# Mutating a minibinder against a FlgN family protein

The surface covered by this binder was a largely helical stretch of a FlgN family protein from Ferrimonas, where leucines, valines and alanines lay among charged and polar side chains. The 70-residue minibinder met it with two helices, the second supplying most of the contacts. All structures and outcomes here were computed, and none was checked by experiment.

Target sequence: MTESTLSELLSQQLVRLDQLLALLERETDALVQRDVDQIEALLKEKLGLLDSIGQADLQLSRHPHIQQASEDPTCAATLAQARERLAQCQSRNQHNQEQAELVGASLTRLQQLLQRTRHASAMTYTGEGQTHVGQRLGKRIQV

Starting binder: MNKFQRAFLRYLAETKGKSDEERLKKLIKLHARVNKRRANYPLRKFGFWLNGEESEEAEAELEAEYEADD

Backbone model:
């Protein structure tokens, strides 16, 4: 039995890209649901998987036949699949970035609403239910 | 351990015992850092090779984006 071929290393990298795509699909669902525990766990997993992909890329770059990969017929199908899977990962990662931006915007809006609600409640308690001292309808005048 | 893994550990320490809303707010900021150009470095580097787009300029751009710190 021979040592790992370039085709075998590329196939192993393709498996990692499949794992990443599945992870990114789970991440989309977690972001939509705003499941903080799941988003956190998936981000930890993604960091590890990206590190594994980088290590494998380094191993590929050192392969004696790496310069002839595009001419090697045993690699052709795997290279085509890897290009497709990489594009899918990049597209889903961009989609998830947009989903995360929507979550962030919603959190900012919620924080602003809570700040206003807390401000209004403080006015009510300190205003004694009476009316007005130096009047704005801004309600600061009963405090 | 790379800088993004260290940032994840800092996030865990900073949010221990905090509300889900406080955790999510910080987590979303970290997620943006991880998922933008910096976290995509291995995928973009592999992609340049796959598509025959390797060059000294492309690799330098990837490294500059990876090393950038905000």

Mutations were made in the binder, and each design was compared with the current lead, initially the starting sequence.

## L50Y

L50Y left predicted affinity essentially unchanged. In helix 2, the leucine had lain against target A82 and R83, with a backbone hydrogen bond to R83. Tyrosine instead met target A69 and L79, both of which binder W49 lost, suggesting that the larger ring merely redistributed the packing.

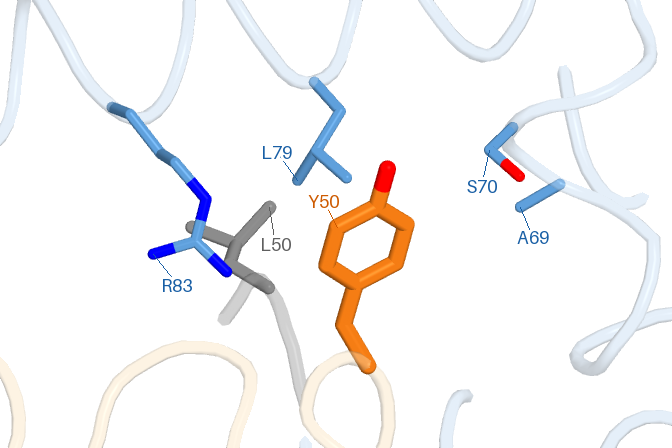
L50Y near target A69, L79 and R83, with the old binder overlaid on the new pose; close-ups show old side chains in gray, new ones in orange and target residues in blue. Here and below, any dashes link polar atoms that lie close in one sampled model; only those that persist from model to model count as bonds in the text.

## N40Y

With N40Y, the modelled interaction was about as strong as before. The helix 2 asparagine had only grazed target N93, whereas tyrosine hydrogen-bonded to it and reached target K46 and L50. The contacts do not explain why this brought no gain.

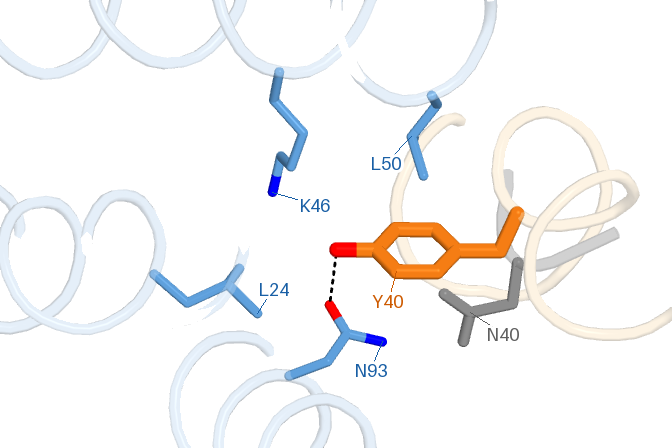
N40Y with target K46, L50 and N93.

## N35S

The N35S design was predicted to bind more tightly and became the current lead. Serine, in helix 2, kept the asparagine's hydrogen bond to target K46 and backbone hydrogen bond with target N93, while its packing shifted from N93 to Q97.

Elsewhere, binder Q5 gained a hydrogen bond to target D51, and binder R38 formed a salt bridge with D51 and settled against target L50. Binder L24 and L43 lost contact with target V103 and I53, respectively. The smaller side chain may have let the helices seat more favorably while preserving its polar bonds.

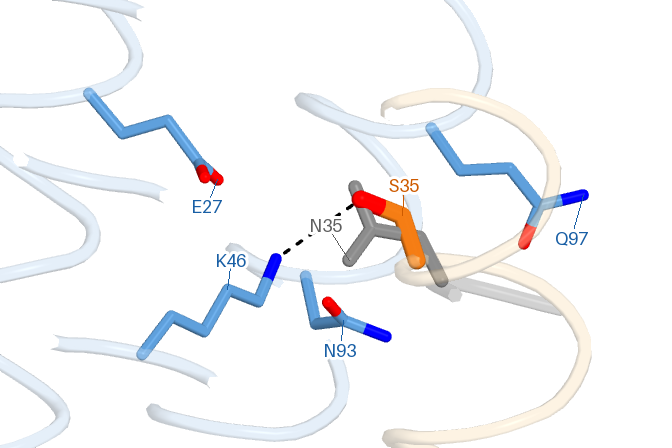
N35S with target E27, K46, N93 and Q97.

## I28W

I28W was expected neither to enhance nor to reduce affinity. The helix 2 isoleucine had covered target A100 and V103; tryptophan kept V103 but exchanged A100 for E101 and G104. Small target residues apparently left room for the ring without rewarding it.

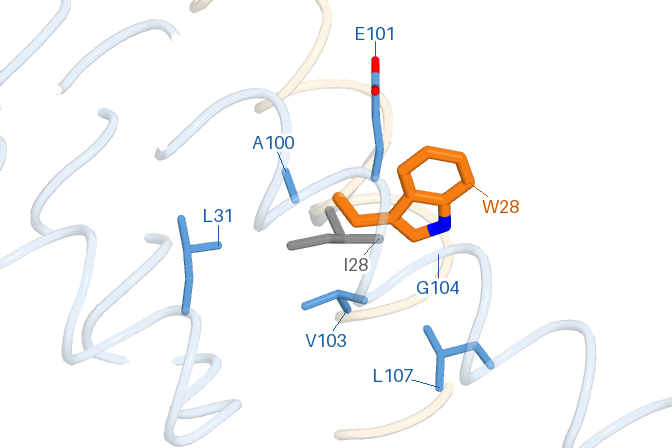
I28W with target A100, E101, V103 and G104.

## K25P

Predicted binding held steady with K25P. The lysine had only brushed target L107 and Q111, and proline rested against L107, while binder K45 lost its salt bridge to target D57. Proline often disrupts helices, but may have been tolerated because it sat early in helix 2.

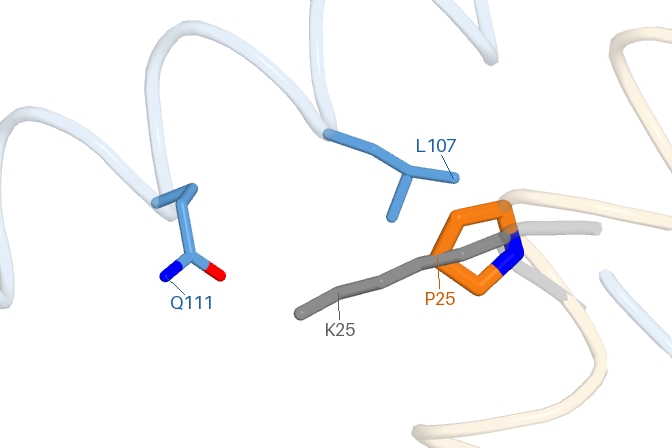
K25P beside target L107 and Q111.

## Q5Y and L24F

Together, Q5Y and L24F made no appreciable difference to the modelled interaction. Tyrosine in helix 1 traded the glutamine's hydrogen bond to target D51 for contact with target L47. Phenylalanine in helix 2 kept the leucine's partners, target V36 and L107, and added R34, I39 and V103. Binder N2 also lost its bond to D51, so polar losses may have offset the extra packing.

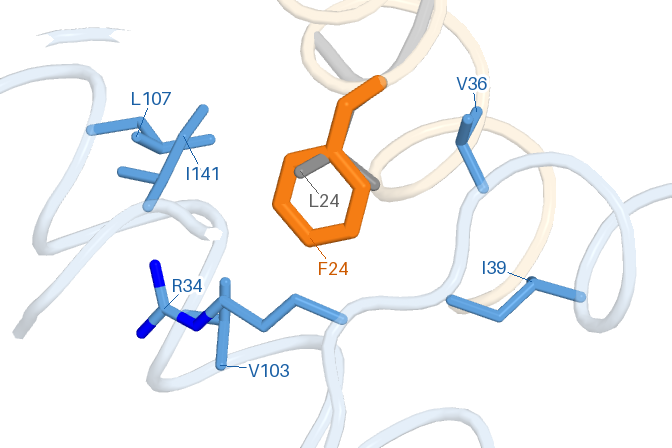
L24F among target R34, V36, I39, V103 and L107.

## F4H and N40P

The design combining F4H and N40P was predicted to bind about as tightly as the current lead. Histidine, like the phenylalanine in helix 1, scarcely reached target L47. Proline exchanged the asparagine's glancing contacts with target N93 and Q97 for packing against target L50. Both original residues were peripheral, which may explain the tolerance.

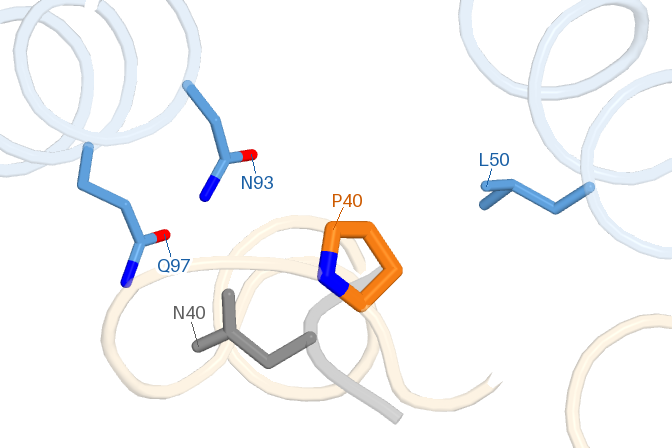
N40P with target L50, N93 and Q97.

## R23V and L24M

Pairing R23V with L24M left the predicted stability of the complex much the same. Valine stayed against target V36 but could not form the arginine's salt bridges to target D37 and E40. The flexible methionine extended the leucine's reach to target R34, I39 and V103, perhaps compensating, although the individual effects could not be separated.

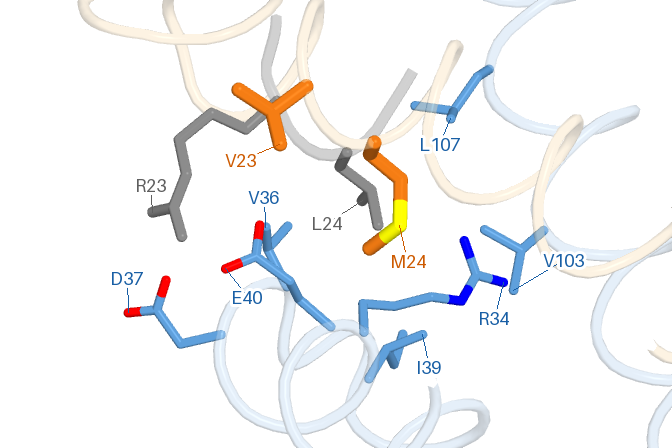
R23V and L24M with target R34, V36, D37, I39, E40, V103 and L107.

## L27Q

L27Q had no clear effect on expected affinity. The helix 2 leucine had nestled against target V36, I39 and E40. Glutamine retained V36 and I39 and hydrogen-bonded to the V36 backbone, which may have repaid the cost of placing an amide against nonpolar residues.

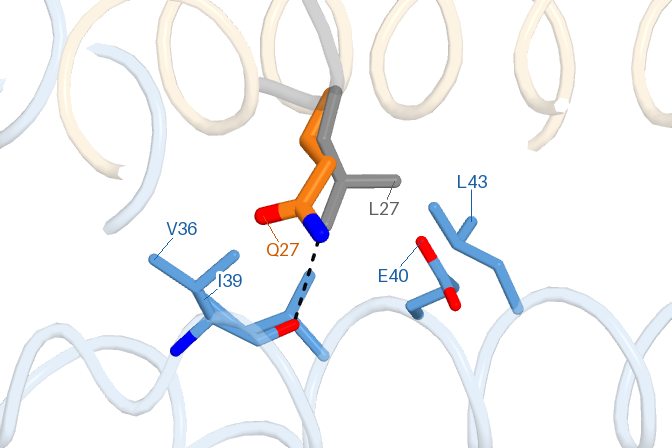
L27Q with target V36, I39, E40 and L43.

## L24F

On its own, L24F was predicted to leave binding as it was. The ring again added target R34, I39 and V103 to the leucine's contacts with V36 and L107. Since there were no losses elsewhere to offset it, leucine probably already supplied the useful hydrophobic contact.

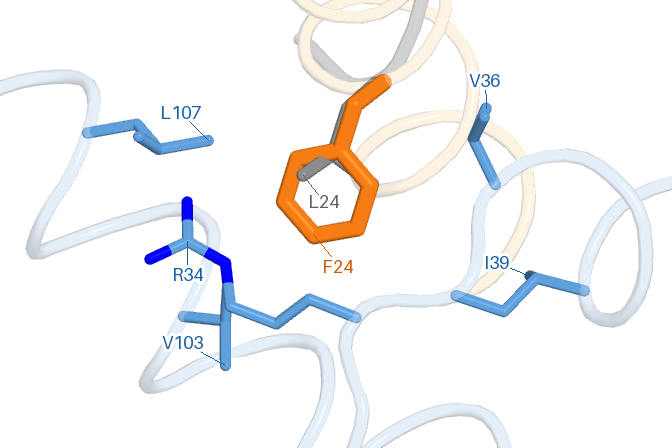
L24F alone, with target R34, V36, I39, V103 and L107.

## R38H

The modelled interaction got neither stronger nor weaker with R38H. Histidine, in helix 2, preserved the arginine's contact with target L50 but not its salt bridge to target D51, and binder N2 and Q5 lost their bonds to D51 too. This exposed polar network therefore seemed dispensable.

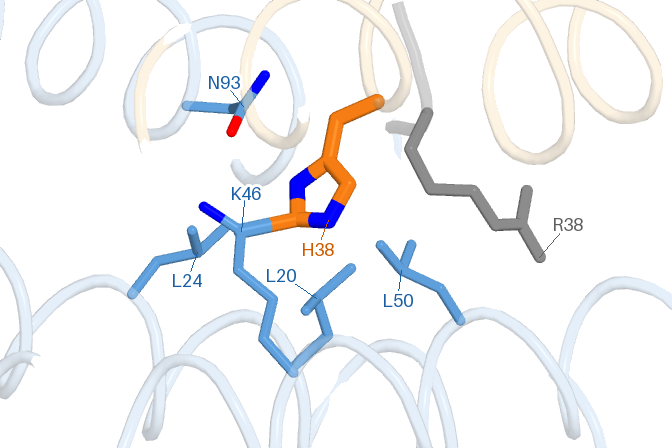
R38H with target L20, K46, L50 and N93, the old binder overlaid on the new pose.

## K25R

For K25R, predicted affinity matched that of the current lead. Arginine kept the positive charge and leaned on target L107, which lysine had only skimmed. As with proline, closer contact here seemed to matter little.

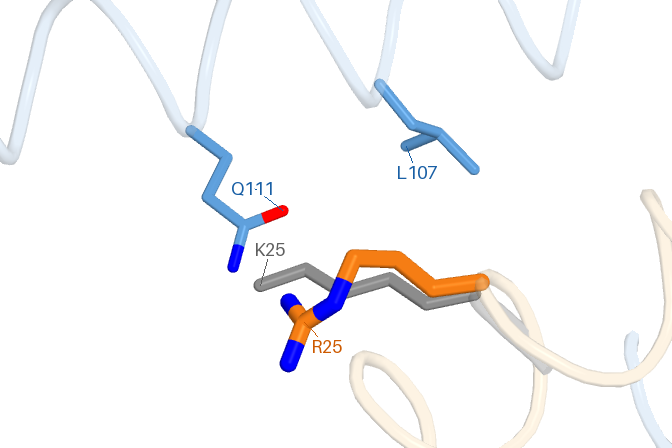
K25R beside target L107 and Q111.

## H31N and R38K

H31N with R38K was predicted neither to stabilize nor to destabilize the complex. Asparagine, in helix 2, kept the histidine's hydrogen bond to target E27 but gave up its packing against target E27, L43 and A100. Lysine reproduced the arginine's contact with target L50 and salt bridge to D51. Both polar interactions thus survived, which may account for the result.

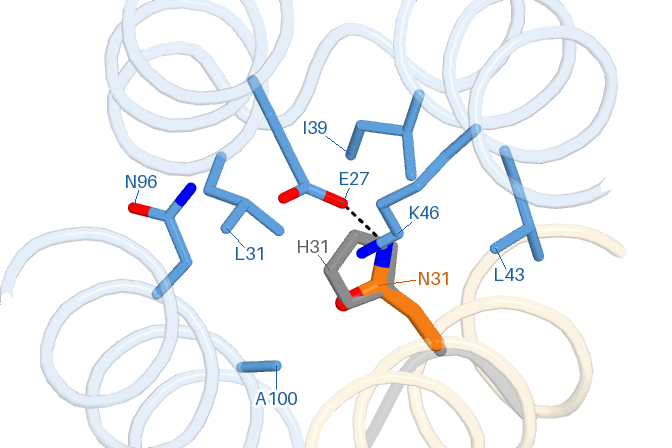
H31N with target E27, L43, K46 and A100.

## F8V and I28L

Expected affinity stayed level with F8V and I28L. In helix 1, phenylalanine had spanned target E40, L43, K44 and L47, whereas the shorter valine reached only K44. Leucine covered target A100 and V103 as isoleucine had. The contacts leave unexplained why losing the broad ring cost so little.

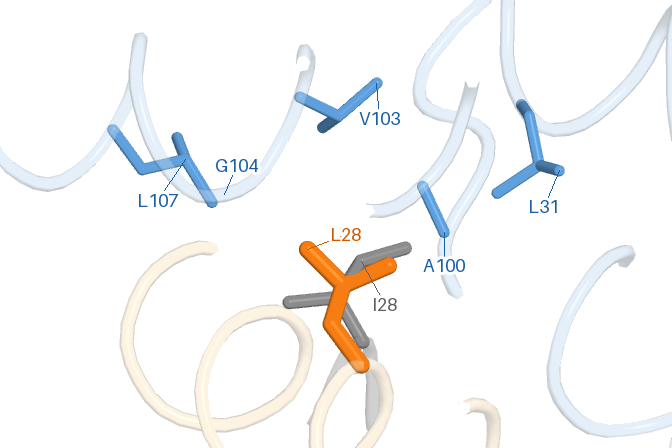
I28L with target A100, V103, G104 and L107.

## L12Q

The L12Q design was predicted to bind much like the current lead. The helix 1 leucine had rested against target E40, and glutamine hydrogen-bonded to it instead. An amide suits a carboxylate, but water competes for such bonds, perhaps making the exchange an even one.

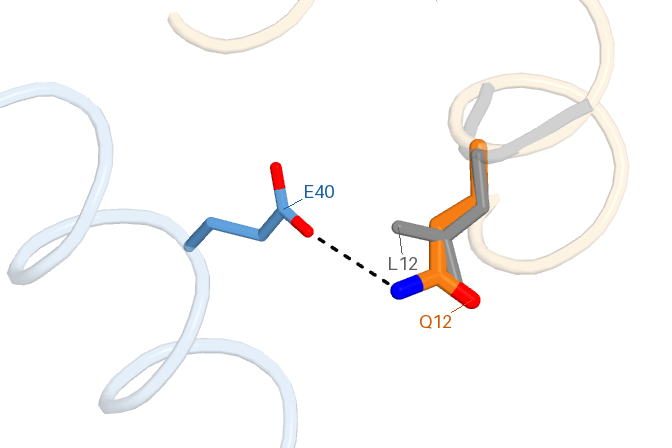
L12Q beside target E40.

## F8L and K45R

Combining F8L and K45R did not noticeably alter the modelled binding strength. Leucine kept the phenylalanine's contacts with target K44 and L47 but lost E40 and L43. Arginine, in helix 2, maintained the lysine's salt bridge to target D57. As with valine, binder position 8 appeared to manage without an aromatic ring.

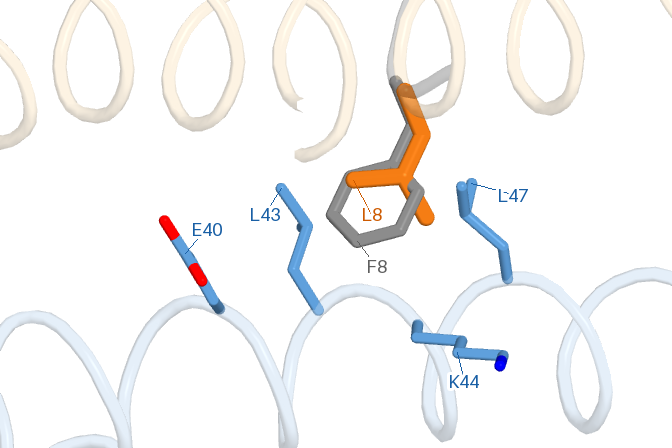
F8L with target E40, L43, K44 and L47.

## H31N and P42A

H31N together with P42A was predicted to stabilize the complex, and this design became the current lead. Asparagine again kept the hydrogen bond to target E27 while shedding the histidine's packing. The proline had lightly touched target L50, I53 and G54, and alanine only grazed L50. Binder R38 gained a hydrogen bond to the backbone of target L50, binder L43 moved from target L20 to C89, and binder K45 and W49 lost target D57 and A69, respectively.

Replacing a proline within helix 2 restored a backbone NH and may have regularized the helix. However, P42A was never tried alone, and H31N had otherwise appeared only alongside R38K, so the gain belonged to the pair.

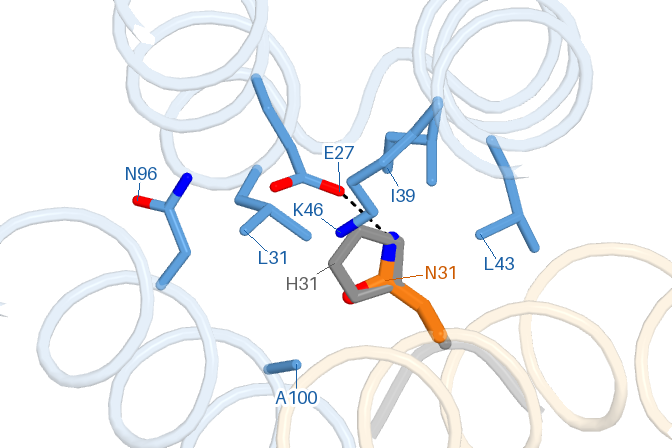
H31N, from the design with P42A, among target E27, L43, K46 and A100.

## R38Y

R38Y brought no evident change in predicted affinity. Tyrosine kept contact with target L50, added L47, and replaced the arginine's salt bridge to D51 and bond to the L50 backbone with a bond to the D51 backbone. Binder N2 and Q5 lost their hydrogen bonds to D51. Arginine, histidine, lysine and tyrosine all lay against target L50, suggesting that this contact mattered more than charge.

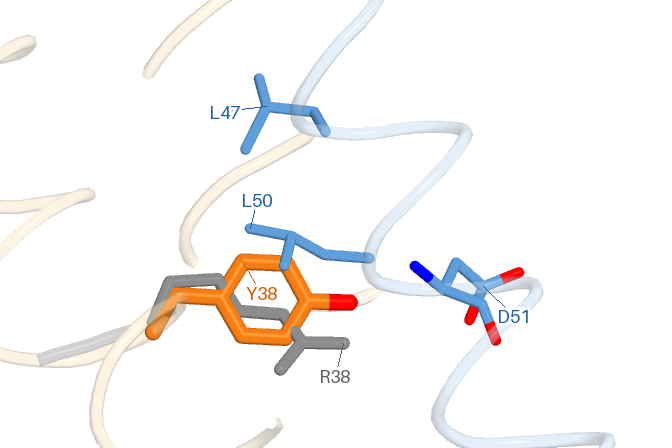
R38Y with target L47, L50 and D51.

## What the target favored

The best design carried H31N, N35S and P42A. It had a confidently modelled interface and was predicted to bind more tightly than the starting binder.

Final binder: MNKFQRAFLRYLAETKGKSDEERLKKLIKLNARVSKRRANYALRKFGFWLNGEESEEAEAELEAEYEADD

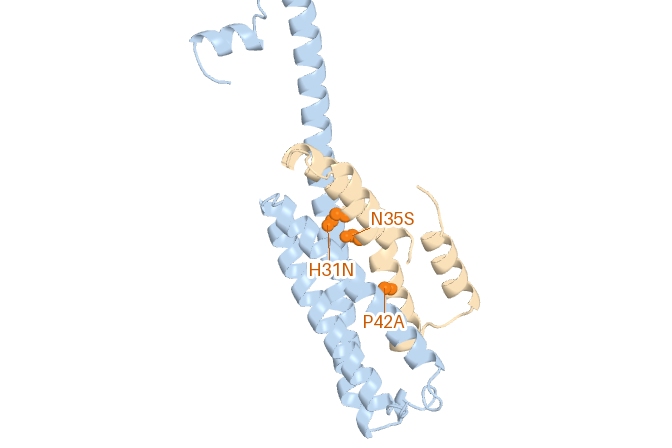
The final complex, with the target in pale blue, the binder in pale orange and the mutated side chains as orange spheres.

The predictions favored a long helix with hydrophobic contacts on either side of a polar center. Binder L24, L27 and I28 covered target V36, I39, A100, V103 and L107, where medium-sized side chains sufficed. Binder L30 and V34 met target L43, while binder L43, F46, W49 and L50 covered the region around target L10, L17, L79 and L86. Of these latter binder positions, only 50 was varied, so their importance was inferred from contacts.

In the center, the predictions favored serine at binder position 35, bonded to target K46, and asparagine at 31, bonded to target E27, in combination with alanine at 42. Position 38 accepted varied side chains able to reach target L50.

No design was clearly predicted to bind more weakly, so no residue was ruled out. The thing to avoid was adding bulk simply to gain contacts: aromatic rings at binder positions 24, 28, 40 and 50 brought no predicted benefit, whereas both improvements came with smaller side chains that kept existing hydrogen bonds.